The target is an acyl carrier protein from Opitutae, a member of the family that carries growing acyl chains during fatty acid synthesis. The binder, a nanobody, sits on an acidic stretch of helix and the loop that follows it.

Target sequence: MTIEQFVSVFAGALDGVKPGELCADTAFKKLPTWDSLAILTVTDAIEVEFSVLLTKTDFAAAETIQDLYEVVKTKKG

Starting nanobody: DVQLQESGGGLVQAGGSLRLSCAASGSIFSLLKIGWWRQAPGKEREFVARILVGKPPRLADSVKGRFTISIDSAENTLALQMNRLKPEDTAVYYCFAFSDREYWGQGTQVTVSS

Predicted structure:
Amino acid sequence: MTIEQFVSVFAGALDGVKPGELCADTAFKKLPTWDSLAILTVTDAIEVEFSVLLTKTDFAAAETIQDLYEVVKTKKG
Amino acid sequence: DVQLQESGGGLVQAGGSLRLSCAASGSIFSLLKIGWWRQAPGKEREFVARILVGKPPRLADSVKGRFTISIDSAENTLALQMNRLKPEDTAVYYCFAFSDREYWGQGTQVTVSS
């Protein structure tokens, strides 16, 4: 998977976010839409699309979408 | 805490069908997500299907059109109907749920012979 693919899946999981609105260096925790529902829907999208399970610890450690992408790549092996 | 128990695995010939069940402790409708993952020998676990609260069911592309996921509310079980099975469907199938955290069953073996 590419970073562009990952950003697209991430953005698509968020309500009210348009394609291209986010990029790899987006600090997703600062988004006004970032809440417990967003965590659930983003986690689910990553599970469905990439077969990777993310935990609350994984989100806590990541500041940008790029950071999260690196976590997902590591878990995929 | 949620306990999950799978059943219905076994040996089946290619082209055949199996139905897996997952019994949950407590109401299945109190969960935010419930579904199936599988792990073939020497491979990573892969997503199969899930039901997410407020959303339509989703299945992996590799099983779309062959597998169906459903909840039996009367029995309080999750089901996976697996049709037109292929040898590449051979794996341990795990029931998976999420509410406050992730919960996993112990798995049930599905073996599809050619």

Every structure and every effect on binding described here is a computational prediction, and none has been measured. Numbering runs sequentially along each chain, with no antibody scheme.

On the target, the helix presents L40, T43, D44, E47 and V48, and the loop runs from S51 to T55. The starting nanobody meets target L40 with L32, L52 and F98, and forms salt bridges to the target's acids through K33, R50 and R58. Its framework residues W37 and F47 lie where the helix meets the loop, while its F96 and W104 rest on target L53.

The first variant is R50N in CDR2, where the arginine lies against target D44 and V48 and forms a salt bridge with D44. Computed binding goes up, and this becomes the current lead. The asparagine hydrogen bonds to both D44 and E47 on the target. Nearby, binder W37 gains a hydrogen bond to E47, and binder R58, which began paired with target E49, now bridges to D44. A short amide probably suits this acidic pair while leaving room for its neighbours to engage.

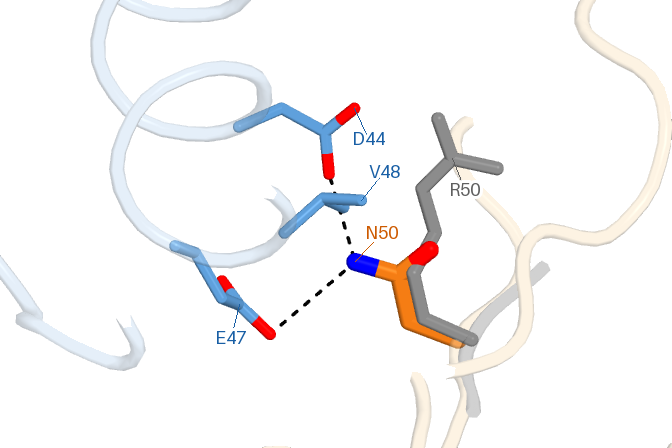
R50N, with the old side chain in gray, the new one in orange, and target D44, E47 and V48 in blue. Each close-up shows one of several predicted models, with close polar atoms joined by dashes; some don't hold up in repeat predictions, and the text doesn't count them.

Next is R58K, also in CDR2, replacing the arginine that now pairs with target D44 and leans on V48. The variant ranks higher, so the swap is kept. Lysine makes the same salt bridge and the same contact with V48. Its slimmer tip may fit more easily, but the contacts themselves don't explain the gain.

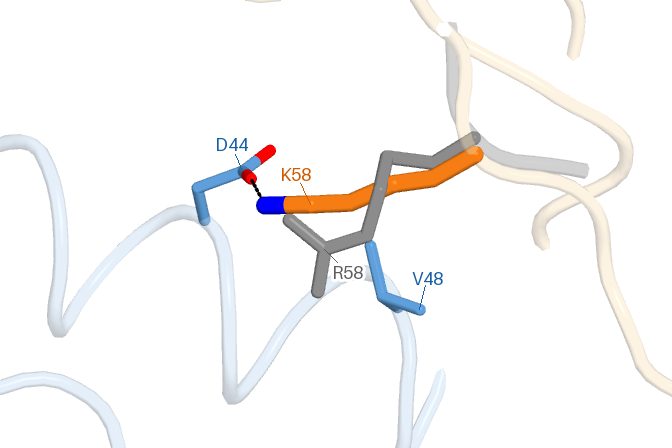
R58K beside target D44 and V48.

L52H changes a CDR2 leucine that rests against target L40 and D44. It is expected to reduce affinity sharply, and the leucine stays. The nanobody can't be placed reliably on the target, so there are no new contacts to interpret. One possibility is that a polar ring is a poor substitute for leucine beside the hydrophobic L40.

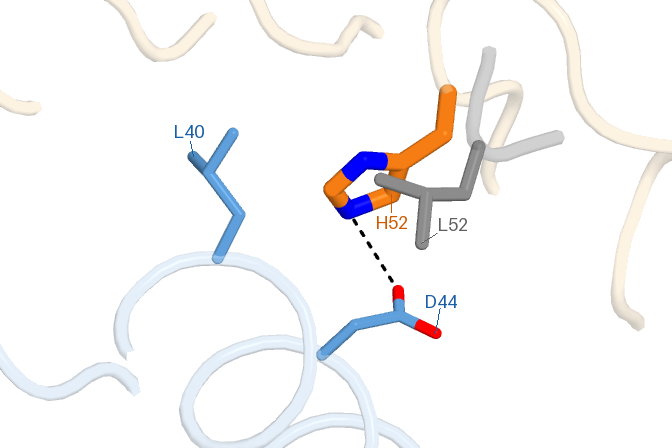
L52H with target L40 and D44.

In CDR3, E102Q alters a glutamate that only grazes target L54 and T55. Computed binding rises, and the current lead now carries R50N, R58K and E102Q. The glutamine settles against target L53. Removing the charge plausibly makes it easier to lie beside a leucine, and may also ease repulsion from an acidic target.

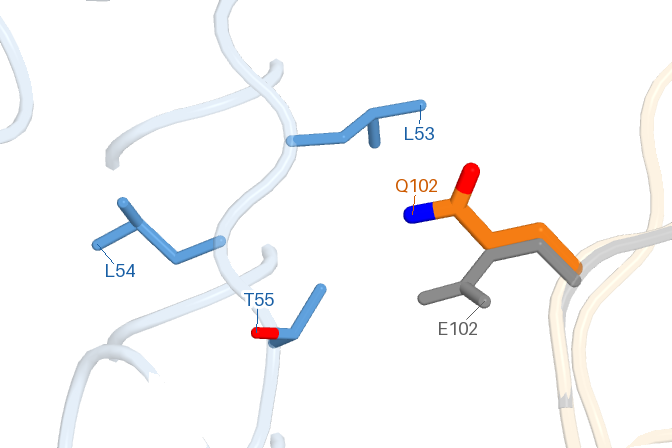
E102Q near target loop residues L53, L54 and T55.

F96D puts an aspartate in place of the CDR3 phenylalanine that sits on target L53. This one ranks far lower than the current lead. The aspartate finds no lasting partner, and the nanobody shifts. Binder L52 picks up target T41 and binder K55 pairs with target D15, but binder K33 loses its packing on E47, and binder W37 loses its E47 hydrogen bond and S51 contact. The phenylalanine's hold on the loop seems to help set the whole orientation.

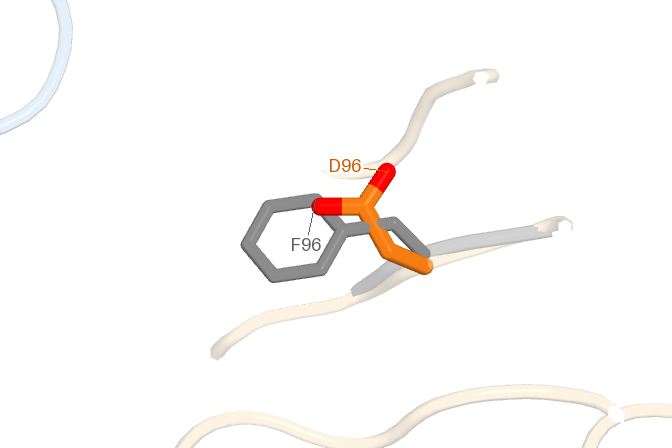
F96D, with the old binder laid onto the new pose and no target residue close enough to draw.

N50R restores the original arginine, replacing the asparagine that hydrogen bonds to target D44 and E47. Computed binding goes down. Arginine regains its salt bridge and packing with D44, and binder Q102 adds a hydrogen bond to the backbone of target L54. However, binder K33 stops packing on E47, and binder W37 loses its E47 hydrogen bond and V52 contact. Apparently the salt bridge is worth less than the arrangement asparagine supports.

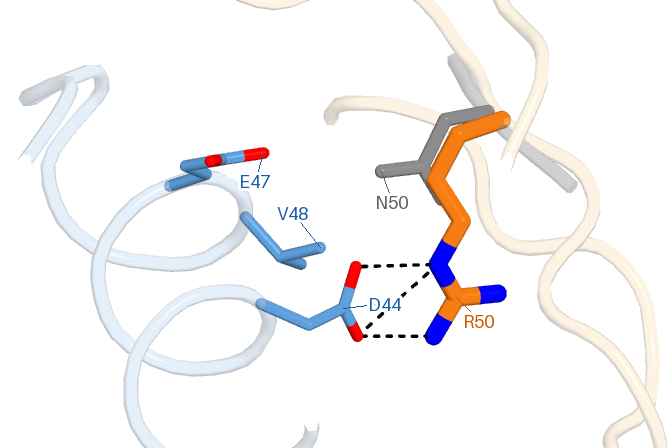
N50R facing target D44, E47 and V48.

With F96R, the ring resting on target L53 gives way to a long, positive side chain. The swap is expected to reduce affinity. Arginine forms a salt bridge with target E47, but the nanobody moves, with the same gains at target T41 and D15 and the same losses at E47 and S51 as in F96D. Since opposite charges cause similar changes, the missing hydrophobic contact with L53 is the likely common cause.

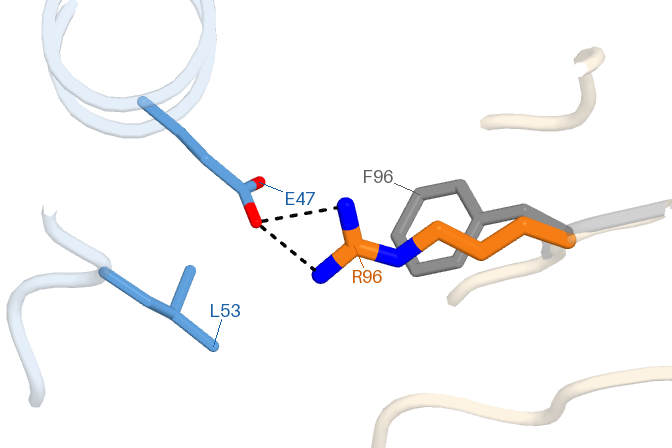
F96R with target E47 and L53, the old binder laid onto the new pose.

N50M trades the amide bonded to target D44 and E47 for a flexible, nonpolar side chain. Computed binding drops steeply. Methionine touches D44 but replaces neither hydrogen bond, and packing is lost between binder K33 and target E47 and between binder L52 and target L40. Covering carboxylates without offering them a donor is probably costly.

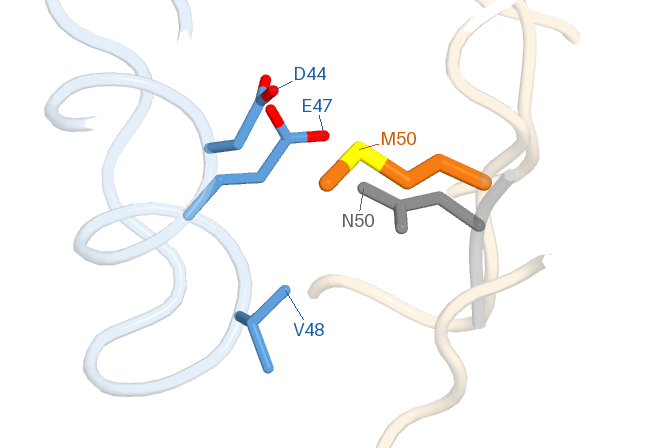
N50M alongside target D44, E47 and V48.

K58W replaces the lysine that pairs with target D44 and touches V48. The variant ranks lower. Tryptophan keeps the V48 contact but cannot make the salt bridge, and binder K33 no longer packs against E47. This suggests that hydrophobic contact alone is not enough at this position.

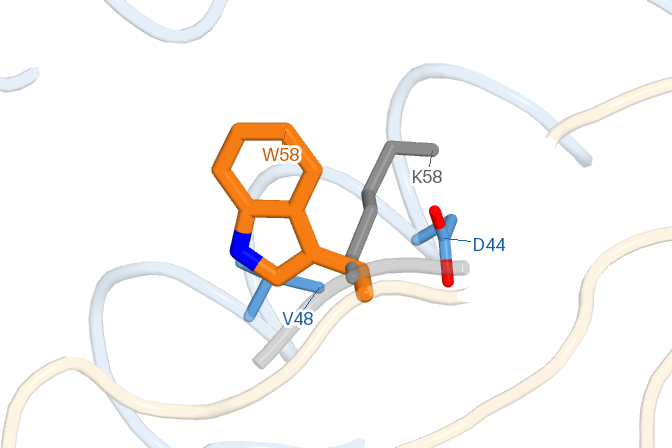
K58W next to target D44 and V48.

N50D keeps nearly the shape of the asparagine that bonds to target D44 and E47, while turning its amide into an acid. Predicted affinity falls. The aspartate puts negative charge close to both target acids, binder K33 loses its packing on E47, and binder W37 loses its E47 hydrogen bond and V52 contact. With size almost unchanged, repulsion and the missing donor are the natural explanation.

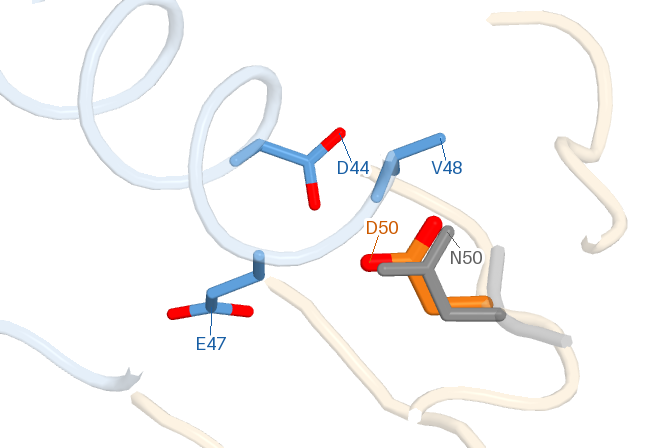
N50D shown with target D44, E47 and V48.

Back in CDR3, Q102V changes the glutamine lying against target L53. Computed binding goes down. Valine only brushes L53, and binder F96 leaves that leucine to touch target E47. Although valine is more hydrophobic, it may be too short to cover L53 as glutamine does.

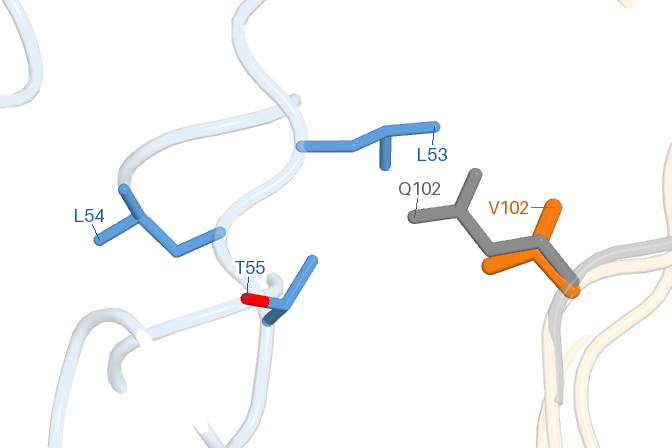
Q102V by target L53, L54 and T55.

N50E places a glutamate where asparagine donates hydrogen bonds to target D44 and E47. It ranks far below the current lead. As with aspartate, like charges end up close together, and the same contacts of binder K33 and W37 disappear. The longer side chain may add crowding to the repulsion, which would fit the larger penalty.

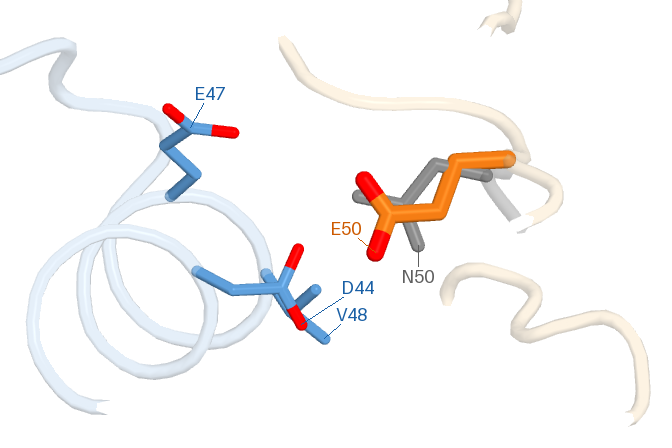
N50E opposite target D44, E47 and V48.

K58R returns to arginine at the position where lysine bridges to target D44 and touches V48. This is expected to reduce affinity. Arginine makes both contacts too, so again they offer no explanation. The result does agree with the earlier R58K swap, and shows that the predicted preference for lysine holds with binder Q102 in place.

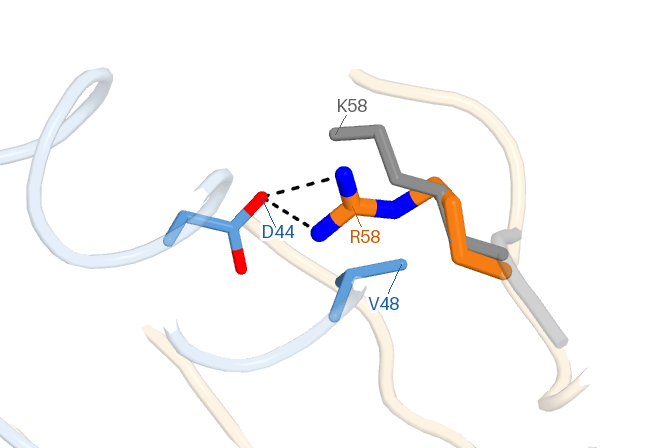
K58R with target D44 and V48.

In CDR1, K33N replaces a lysine that forms salt bridges with target D44 and E47 and also lies against E47. The variant ranks lower. Asparagine manages only a hydrogen bond to E47. The amide that suits binder position 50 presumably lacks the reach and charge to engage both acids from here.

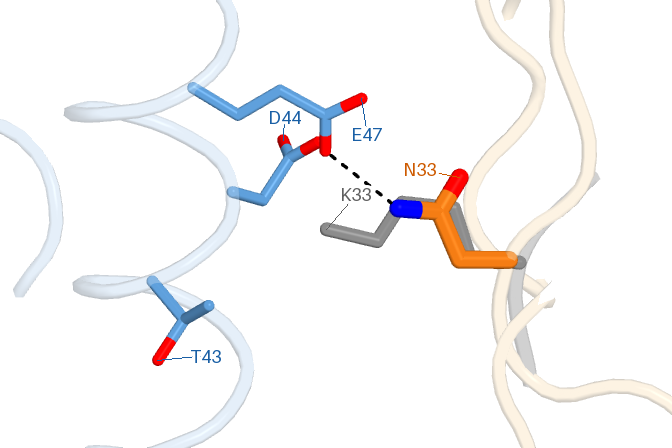
K33N near target T43, D44 and E47.

F98Q exchanges the CDR3 phenylalanine on target L40 for a polar side chain. Computed binding goes down by a wide margin. The glutamine makes no consistent contact with the target, which suggests that covering L40 with the ring is an important part of the interface.

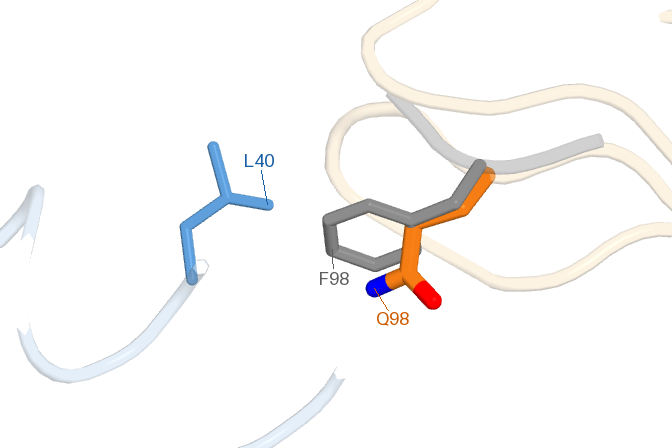
F98Q and target L40.

N50K sets a lysine in place of the asparagine bonded to target D44 and E47. A large loss of affinity is predicted. No dependable pose emerges, so contacts can't supply the reason. Taken with the arginine result, it suggests that a long cation fits badly here, perhaps because binder K33 and K58 already bring positive charge to the same acids.

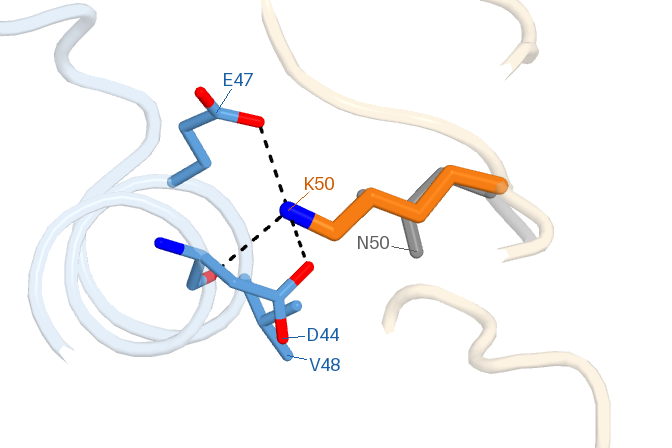
N50K in view of target D44, E47 and V48.

L52H comes up again, now with Q102 present in the binder, and replaces the same leucine on target L40 and D44. The variant ranks much lower. This time there is a pose to read: histidine touches D44 but not L40, and binder F98 loses its L40 contact as well. That supports the idea that the leucine helps hold a hydrophobic cluster together around L40.

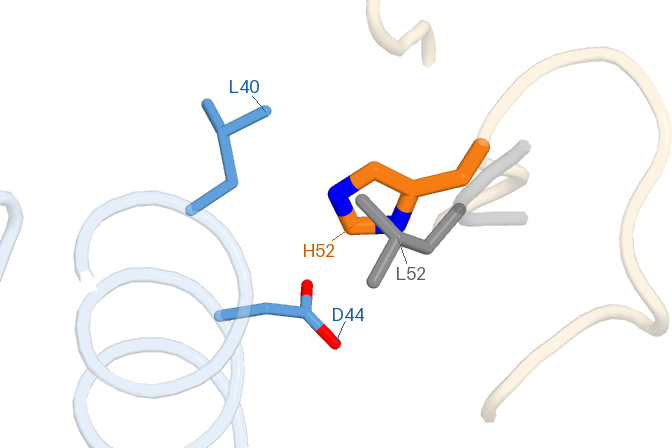
L52H beside target L40 and D44.

The best design overall carries R50N, R58K and E102Q. It ranks far higher than the starting nanobody, and its interface is predicted with confidence.

Final sequence: DVQLQESGGGLVQAGGSLRLSCAASGSIFSLLKIGWWRQAPGKEREFVANILVGKPPKLADSVKGRFTISIDSAENTLALQMNRLKPEDTAVYYCFAFSDRQYWGQGTQVTVSS

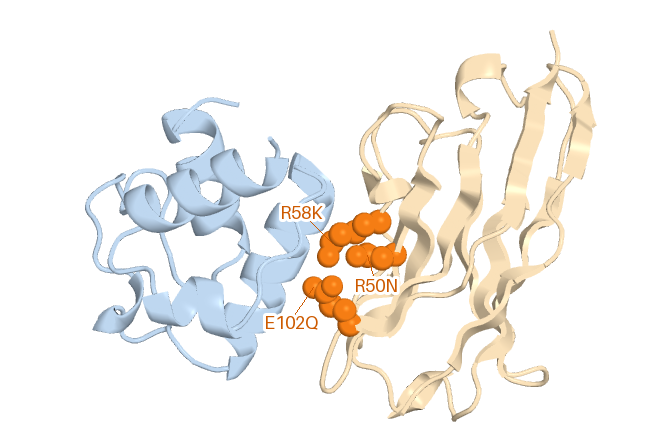
The whole final complex, with the target in pale blue, the binder in pale orange, and the side chains that differ from the start as orange spheres.

For this target, the predictions favor a binder with a carefully fitted polar centre and hydrophobic cover on either side. At the centre, target D44 and E47 are best met by a lysine at binder position 33 that reaches both, a short neutral asparagine at 50 that hydrogen bonds to both, and a lysine at 58 that pairs with D44 while touching V48.

On one side, target L40 calls for nonpolar partners, with leucine at binder position 52 and phenylalanine at 98. On the other, target L53 is best served by phenylalanine at 96 and an uncharged side chain with enough reach, here glutamine, at 102. Binder L32, W37, F47 and W104 also line the modelled interface, though no variant tests them.

The predictions argue against polar or charged replacements at binder positions 52, 96 and 98, against acids or long side chains at 50, against giving up either lysine at 33 or 58, and against glutamate or valine at 102. Although the site is acidic, they don't reward simply adding positive charge: arginine at 50 or 96 makes a salt bridge, yet costs neighbouring contacts and ranks lower.